Mutating a minibinder against an HMA domain protein

The target is an HMA domain protein from Candidatus Pelagibacteraceae: MNKILKLFLTVLTFFMIQTSLKAEQALIGVVNGMVCMECQKKVEAALTEKAGTKATVDVSWPENVAVVSFEGTTNLTEADFKNVVEGVGFTTGKIVKVDEQVRTAADGVVTLKKF

The starting design is a 94-residue minibinder: SLEEKYQQNQKNMQDYQEYIQKFEKKVEKLLKKVFKAFRELLSASAAEFQERAQELQELAQEQLFNMDKLEYREEMYERMQEKQRRLQEQLERQ

Here is the predicted structure of the unmutated complex.
Amino acid sequence: MNKILKLFLTVLTFFMIQTSLKAEQALIGVVNGMVCMECQKKVEAALTEKAGTKATVDVSWPENVAVVSFEGTTNLTEADFKNVVEGVGFTTGKIVKVDEQVRTAADGVVTLKKF
Amino acid sequence: SLEEKYQQNQKNMQDYQEYIQKFEKKVEKLLKKVFKAFRELLSASAAEFQERAQELQELAQEQLFNMDKLEYREEMYERMQEKQRRLQEQLERQ
């Protein structure tokens, strides 16, 4: 079922609309000290507040990763990411800013390994 | 203590399961929007076709992201279940 549905949706994205490639950026960082869902929600809220309503935030406490994805370029820096996370009581590890679409924590984990 | 770790992980599993369940409802609602958009495209006039096709593509892409996210979250829950089994075995050895 889900594999067939994914195939159907993928076909829809490839064949029905010419691809619109937009300049997108993401900030991805390791966030240490999150041990529960409440911790994840605090980090999500703080990053969302800083990034604004046109950004997508995905945080995973089991993987110690947070992703902020923008529908274009952003003026936010790795230092801004670090300051926001530390402002709510957690620490950061590696933080990268990339010129690609990274919208999920799962993709963030993979992307961090490249750097 | 070992017992405290066991109880904390049990609570984390319950909270994460609720998180997944709420997300599953969001995924299901979005899927309905995808099918609605698909039916609207099939009924579109030539003048409407481009707009309906763009709407469908955007919803389909969002649904693909959400399905991948759901799979990832289910994997995290499985890891919590394995951690709980290991903690239980350690408690039984005390």
């Amino acid at each position: 079922m889900n594999k067939i549905l994914k195939l159907f949706l993928t076909v829809l994205t490839f064949f029905m609309i010419q691809t619109s490639l937009k300049a997108e950026q993401a900030l991805i960082g390791v966030v240490n000290g999150m041990v529960c869902m409440e911790c994840q929600k605090k980090v999500e809220a703080a990053l969302t507040e800083k990034a604004g309503t046109k950004a997508t935030v995905d945080v995973s406490w089991p993987e110690n990763v947070a992703v902020v994805s923008f529908e274009g370029t952003t003026n936010l820096t790795e230092a801004d990411f670090k300051n926001v996370v530390e402002g709510v009581g957690f620490t950061t590890g590696k933080i990268v800013k990339v010129d690609e679409q990274v919208r999920t924590a799962a993709d963030g984990v993979v992307t961090l390994k490249k750097f | 203590s070992l017992e405290e770790k066991y109880q904390q992980n049990q609570k984390n599993m319950q909270d994460y399961q609720e998180y997944i369940q709420k997300f599953e409802k969001k995924v299901e609602k979005l899927l309905k929007k995808v099918f609605k958009a698909f039916r609207e495209l099939l009924s579109a006039s030539a003048a409407e076709f481009q707009e309906r096709a763009q709407e469908l593509q955007e919803l389909a892409q969002e649904q693909l992201f959400n399905m991948d996210k759901l799979e990832y979250r289910e994997e995290m829950y499985e890891r919590m279940q394995e951690k709980q089994r290991r903690l239980q075995e350690q408690l039984e050895r005390q």

The site includes a largely hydrophobic stretch near the target's N-terminus, a patch around Met37, the segment from Asp58 to Glu63, and residues around Arg103. The binder meets these with two helices. All structures and binding effects here are model predictions, not experimental findings. Each trial makes one mutation in the incumbent, the best design so far, and is compared with it.

Does the binder bind the target better with tyrosine 19 to threonine?

Prediction: No, worse. In the binder's first helix, Tyr19 lies against the target's Met37 and hydrogen bonds to its Gln40. Threonine keeps a hydroxyl but is probably too short to do either job. The variant has no reliable modelled placement, and the starting design remains the incumbent.

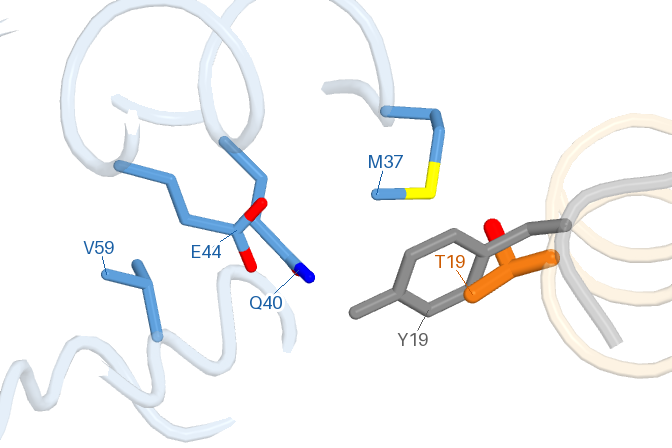
Tyrosine 19 to threonine near the target's Met37 and Gln40, with the old side chain gray, the new one orange and target residues blue. The close-ups each come from a single predicted structure, whose polar contacts are dashed; the text counts only contacts that most of the models share.

Does leucine 56 to isoleucine make this a better binder?

Prediction: No, it is about the same. Leu56, in the second helix, touches the target's Leu12 and Met16. Isoleucine keeps only Leu12, while the binder's Leu41, Phe49 and Ala53 pick up the target's Phe15. One hydrophobic arrangement seems to substitute for another, and the incumbent stays.

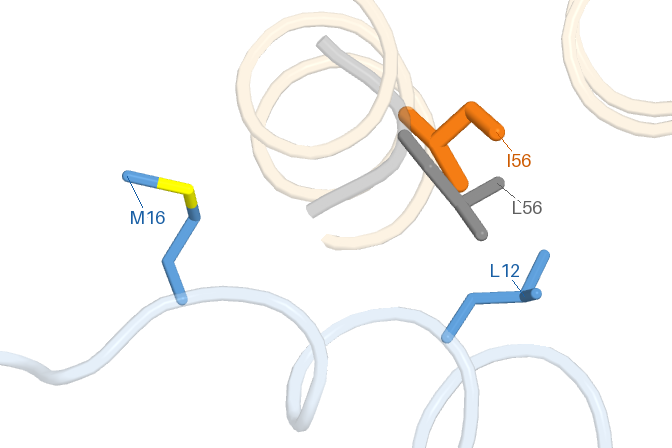
Leucine 56 to isoleucine, with the target's Leu12 and Met16.

Where does the phenylalanine 65 to tyrosine variant stand relative to the incumbent in binding the target?

Prediction: Ahead of it. Phe65, in the second helix, rests on the target's Gln101 and Arg103. Tyrosine preserves that packing and adds a hydrogen bond to Gln101, so its hydroxyl appears to suit this polar loop. The binder's Glu62 also gains a salt bridge with Arg103, and its Asn12 reaches the target's Cys36. This variant becomes the incumbent.

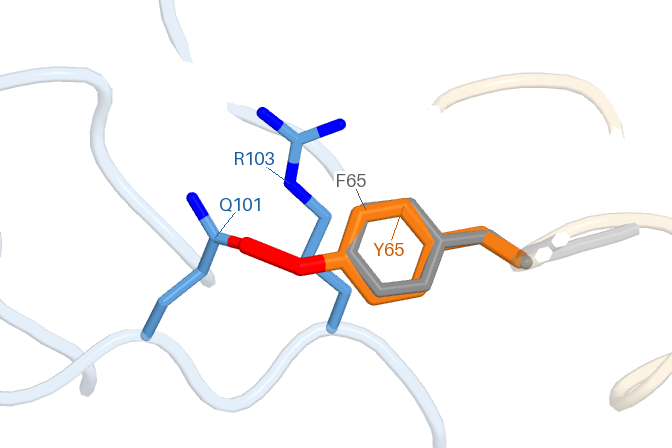
Phenylalanine 65 to tyrosine, with the target's Gln101 and Arg103.

Following methionine 76 to histidine, how does the binder compare with the incumbent?

Prediction: It binds far worse. Met76, in the second helix, fits against the target's Pro62 and Glu63. A flexible, nonpolar chain can mould itself to such a surface, which a rigid, polar ring may be unable to do. The variant's position on the target is uncertain, and methionine stays.

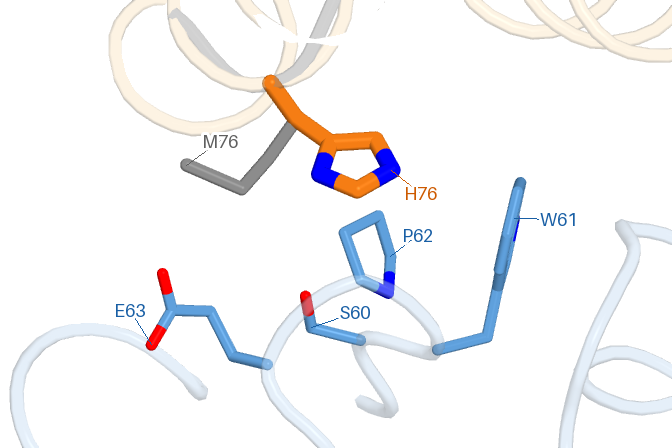
Methionine 76 to histidine, laid onto the earlier design's pose, with the target's Ser60, Trp61, Pro62 and Glu63.

Would arginine 79 to isoleucine hurt how this binder sticks to the target?

Prediction: Yes, it should hurt. Arg79, further along the second helix, forms a salt bridge with the target's Glu63. Isoleucine has neither the charge nor the reach, a likely reason for the decline, although the modelled complex is too uncertain to confirm it. The mutation is dropped.

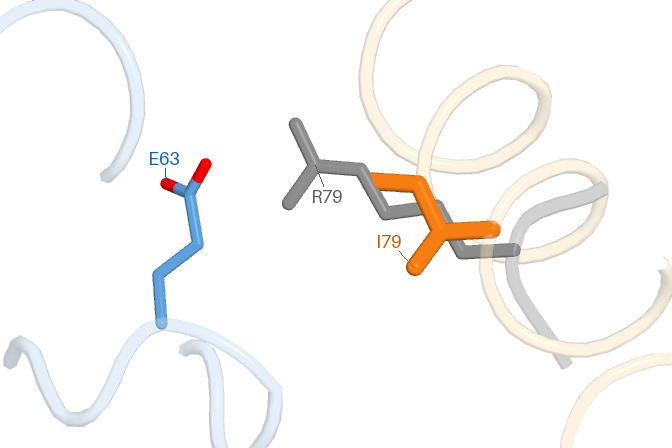
Arginine 79 to isoleucine, with the target's Glu63.

Which bin does arginine 79 to tyrosine belong in: stronger binder, weaker binder or no change?

Prediction: Weaker binder, by a wide margin. Tyrosine is long and can donate a hydrogen bond, but it cannot form a salt bridge with the target's Glu63. Again no dependable pose emerges. Both replacements remove the positive charge, suggesting that this is what matters, and Arg79 stays.

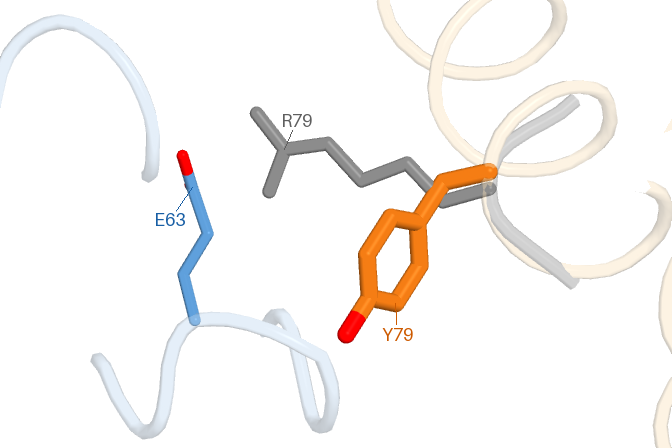
Arginine 79 to tyrosine, with the target's Glu63.

Does the binder bind the target better with tyrosine 72 to glycine?

Prediction: No, worse. Tyr72, in the second helix, covers the target's Ser60, Glu63, Ala105 and Ala106, and hydrogen bonds to Ser60. Glycine merely grazes Ala106, and it tends to loosen helices. The binder's Asn12 also loses its hold on the target's Val35, Cys36 and Trp61. New contacts from the binder's Asp15, Tyr16 and Tyr65 apparently cannot compensate, so the incumbent stands.

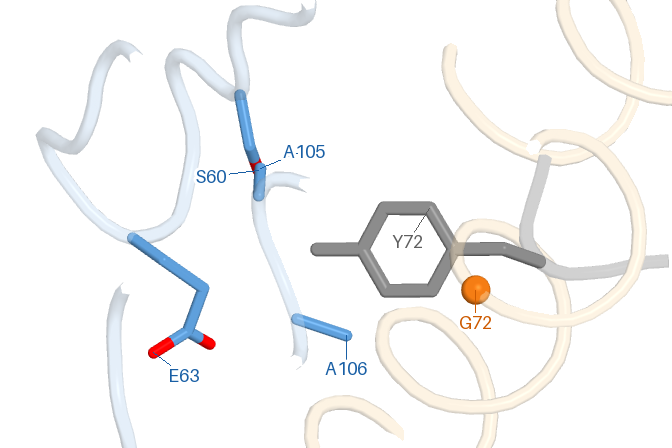
Tyrosine 72 to glycine, with the target's Ser60, Glu63, Ala105 and Ala106.

Does tyrosine 19 to histidine make this a better binder?

Prediction: No, a much worse one, with no trustworthy pose. Histidine is aromatic and can hydrogen bond, but it is shorter and more polar than tyrosine. Like threonine, it may be unable to cover the target's Met37 while reaching its Gln40. Tyr19 is kept.

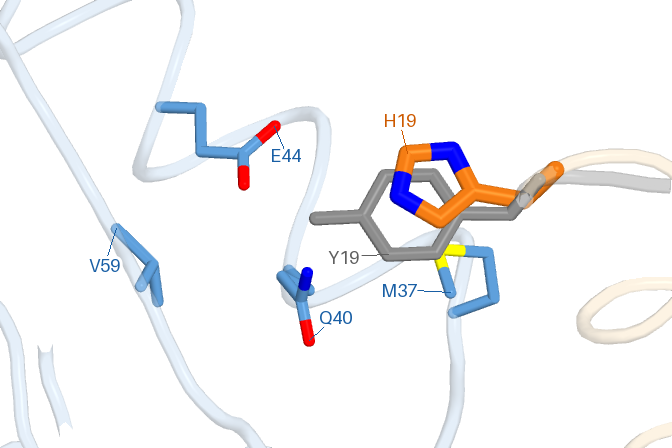
Tyrosine 19 to histidine, with the target's Met37, Gln40, Glu44 and Val59.

Where does the aspartate 15 to phenylalanine variant stand relative to the incumbent?

Prediction: Far behind it. Asp15, in the first helix, only brushes the target's Met37. A large ring might crowd this spot, but so slight a contact does not explain the loss, and the variant cannot be placed with confidence. Aspartate stays.

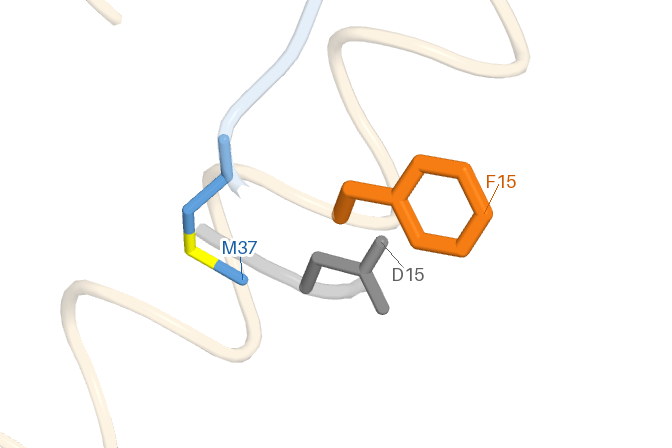
Aspartate 15 to phenylalanine, with the target's Met37.

Following tyrosine 16 to phenylalanine, how does the binder compare with the incumbent?

Prediction: It binds far worse. Tyr16, in the first helix, leans on the target's Met37. Phenylalanine removes only the hydroxyl, yet the complex no longer has a credible pose. That hydroxyl shows no hydrogen bond to the target, so the contacts leave the result unexplained. The incumbent is unchanged.

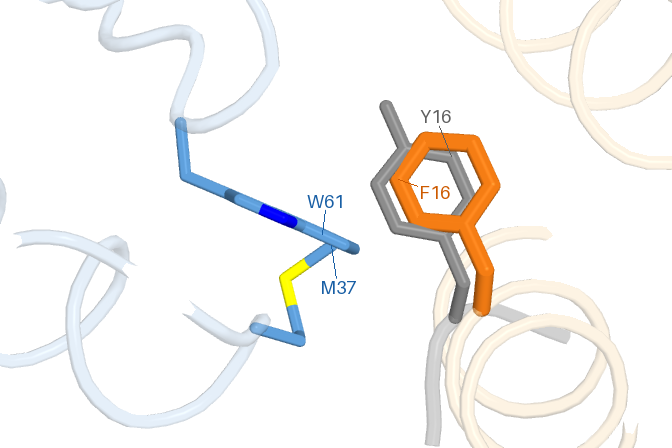
Tyrosine 16 to phenylalanine, with the target's Met37 and Trp61.

Would glutamine 8 to methionine hurt how this binder sticks to the target?

Prediction: No, it should help a great deal. Gln8, early in the first helix, just skims the target's Cys36, and methionine makes no lasting target contact. The binder's Tyr16, however, now reaches the target's Pro62. The benefit may be indirect, perhaps from a steadier or better seated helix, but the contacts do not account for its size. This variant becomes the incumbent.

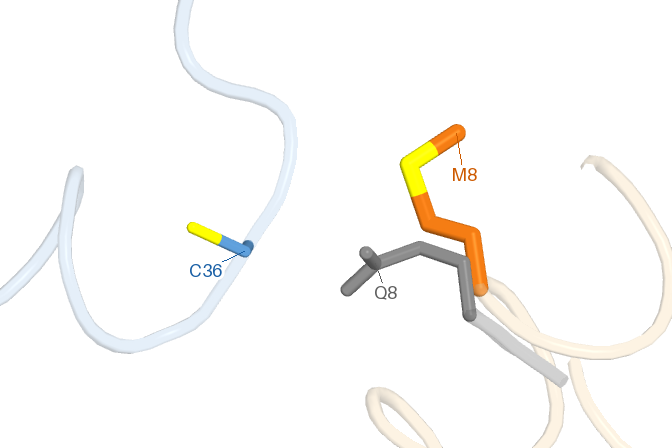
Glutamine 8 to methionine, with the target's Cys36.

Which bin does leucine 41 to phenylalanine belong in: stronger binder, weaker binder or no change?

Prediction: Much weaker binder. At this first-helix position, both side chains touch the target's Met16. The binder's Tyr72 gains a hydrogen bond to the target's Glu63, while its Tyr16 loses the target's Pro62. These distant changes suggest that the bulkier ring shifts how the binder sits. Leucine is retained.

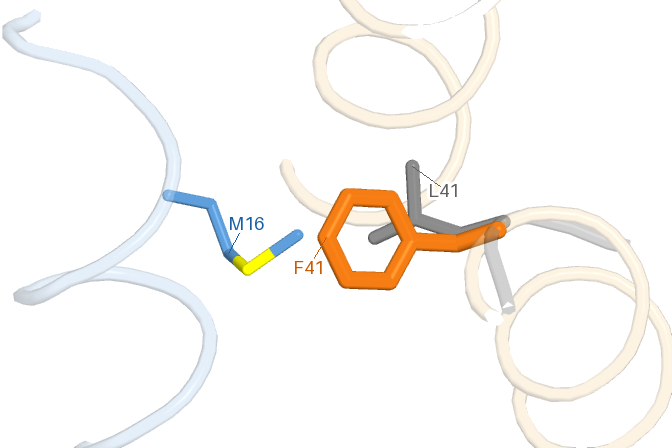
Leucine 41 to phenylalanine, with the target's Met16.

Does the binder bind the target better with arginine 73 to histidine?

Prediction: No, far worse. Arg73, in the second helix, forms a salt bridge with the target's Asp58. Histidine, shorter and mostly neutral, keeps no steady target contact. The first helix also seems to slip: Asn12 trades the target's Val35 and Trp61 for Met37, Asp15 meets the target's Lys41, and Tyr16 leaves Pro62. The salt bridge may help hold the whole binder in register, and Arg73 stays.

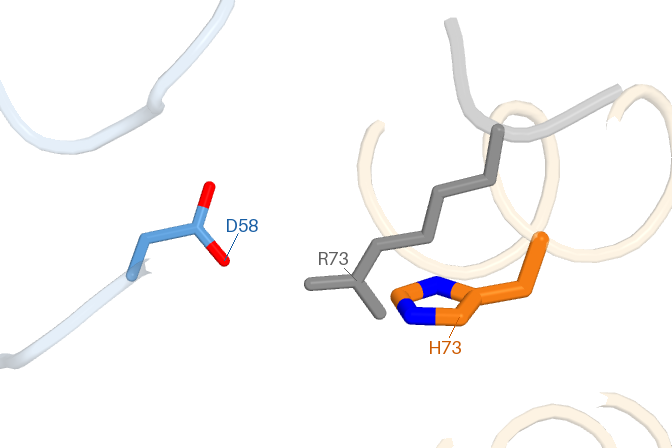
Arginine 73 to histidine, with the target's Asp58.

Does tyrosine 72 to isoleucine make this a better binder?

Prediction: No, a far worse one. In the incumbent, Tyr72 still spreads over the target's Ser60, Glu63, Ala105 and Ala106, though without the Ser60 hydrogen bond. Isoleucine is hydrophobic, but its branched shape probably cannot stand in for a flat ring. No convincing pose is found, and the mutation is discarded.

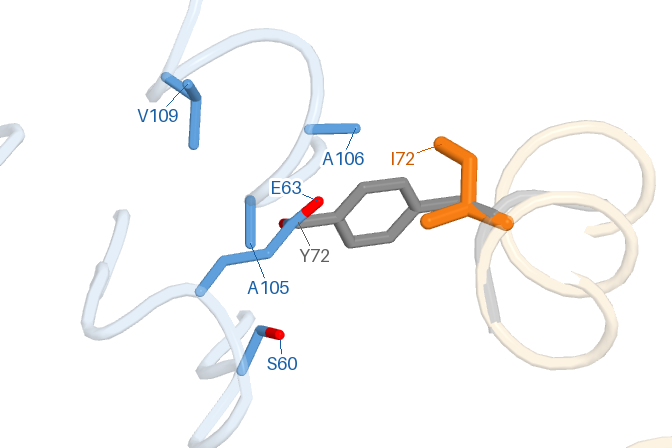
Tyrosine 72 to isoleucine, with the target's Ser60, Glu63, Ala105, Ala106 and Val109.

Where does the glutamate 62 to serine variant stand relative to the incumbent?

Prediction: Far behind it. Glu62, in the second helix, pairs its charge with the target's Arg103, which short, neutral serine hardly reaches. The binder's Gln57 and Gln61 gain contacts with the target's Thr13, but its Tyr16 loses Pro62. The missing charge and the shifted fit may both contribute. Glutamate stays.

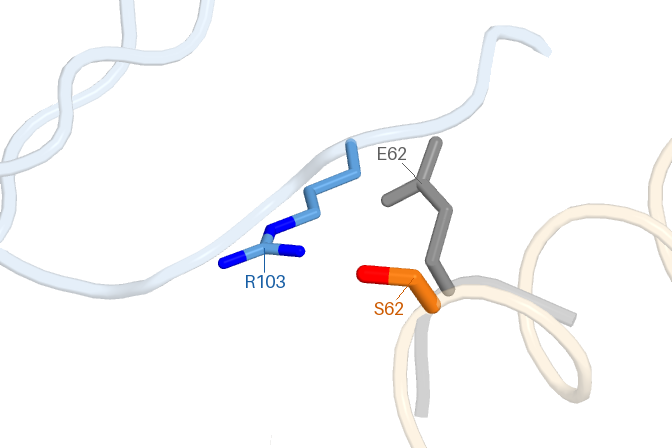
Glutamate 62 to serine, with the target's Arg103.

Following tyrosine 72 to phenylalanine, how does the binder compare with the incumbent?

Prediction: It binds better. Phenylalanine gives up the target's Ser60 but still covers Glu63, Ala105 and Ala106. Taken with glycine and isoleucine, this suggests that the ring matters here and the hydroxyl is dispensable. The binder's Glu62 loses its salt bridge to the target's Arg103, so that bridge alone may not explain the result with serine. This variant becomes the incumbent.

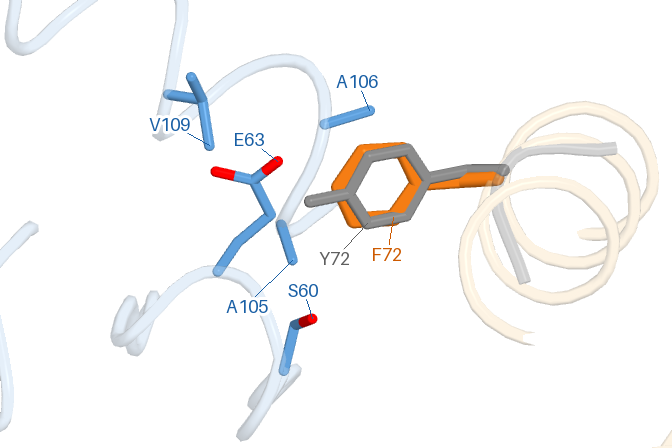
Tyrosine 72 to phenylalanine, with the target's Ser60, Glu63, Ala105, Ala106 and Val109.

Would aspartate 68 to glutamate hurt how this binder sticks to the target?

Prediction: No, likely no real effect. Asp68, in the second helix, forms a salt bridge with the target's Lys6. The longer glutamate instead touches and hydrogen bonds to the target's Thr104, close to the like charge of its Asp107. Gains and losses seem to cancel, and the incumbent stays.

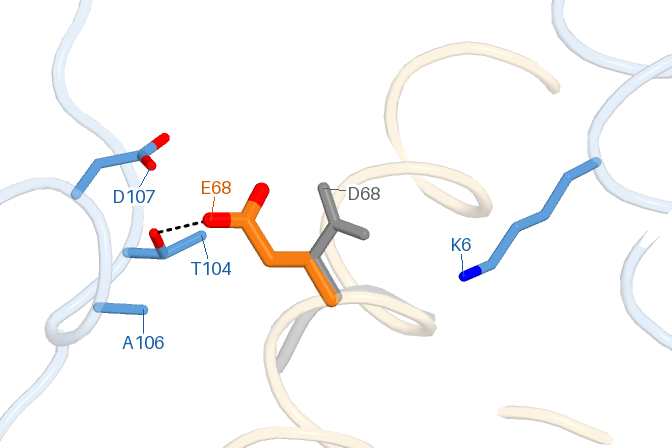
Aspartate 68 to glutamate, with the target's Lys6, Thr104, Ala106 and Asp107.

Which bin does alanine 60 to glutamate belong in: stronger binder, weaker binder or no change?

Prediction: Weaker binder. Ala60, in the second helix, sits against the target's Leu12. Glutamate keeps that contact, adds the target's Leu9 and hydrogen bonds to its Thr13. The binder's Glu62 regains the Arg103 bridge, while its Gln57 loses the target's Met16. Burying a charge among leucines probably costs more than the added contacts return, so alanine stays.

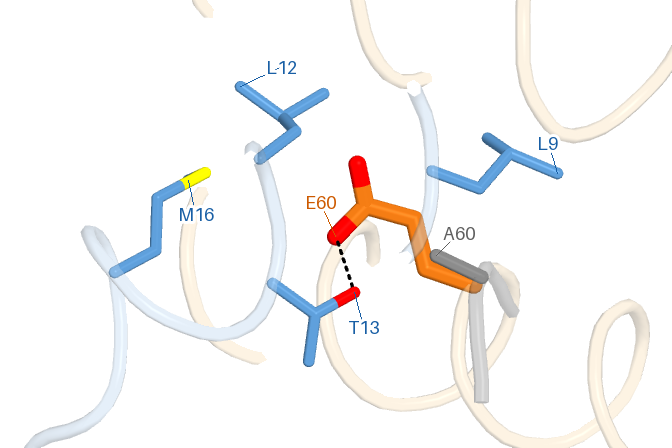
Alanine 60 to glutamate, with the target's Leu9, Leu12, Thr13 and Met16.

The best design overall carries phenylalanine 65 to tyrosine, glutamine 8 to methionine and tyrosine 72 to phenylalanine. It is predicted to bind far better than the starting design, with a confidently modelled interface.

Its sequence is: SLEEKYQMNQKNMQDYQEYIQKFEKKVEKLLKKVFKAFRELLSASAAEFQERAQELQELAQEQLYNMDKLEFREEMYERMQEKQRRLQEQLERQ

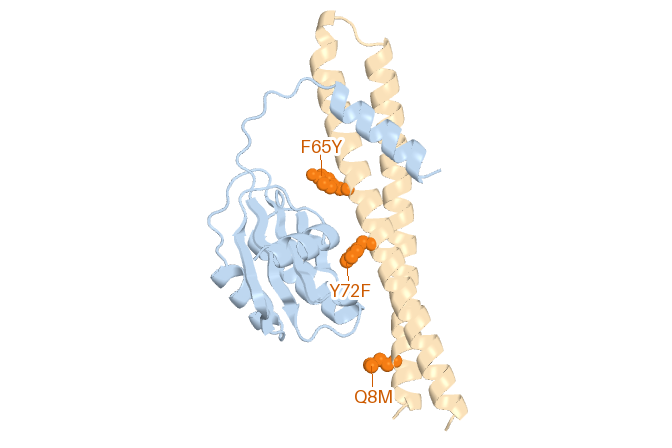
The final complex, with the target pale blue, the binder pale orange and the side chains that differ from the start as orange spheres.

What does this target want from a binder? Along its N-terminal stretch, the predictions favor hydrophobic side chains that fit without crowding: leucine at binder position 41, leucine or isoleucine at 56, and alanine at 60. The binder's Leu31, Phe35, Phe38, Leu64 and Met67 also line this surface, though they are untested.

Around the target's Met37, the predictions favor tyrosines at binder positions 16 and 19, with aspartate at 15 and, apparently indirectly, methionine at 8. On the second helix they favor tyrosine at 65 for the target's Gln101, phenylalanine at 72 over its Ala105 and Ala106, and methionine at 76 against its Pro62. They also favor arginines at 73 and 79, facing the target's Asp58 and Glu63, along with glutamate at 62 and either acidic residue at 68.

The predicted changes to avoid are replacing those arginines with neutral residues, removing the ring at 72, altering the tyrosines at 16 and 19, placing histidine at 76 or serine at 62, adding a bulky ring at 15 or 41, and burying a charge at 60.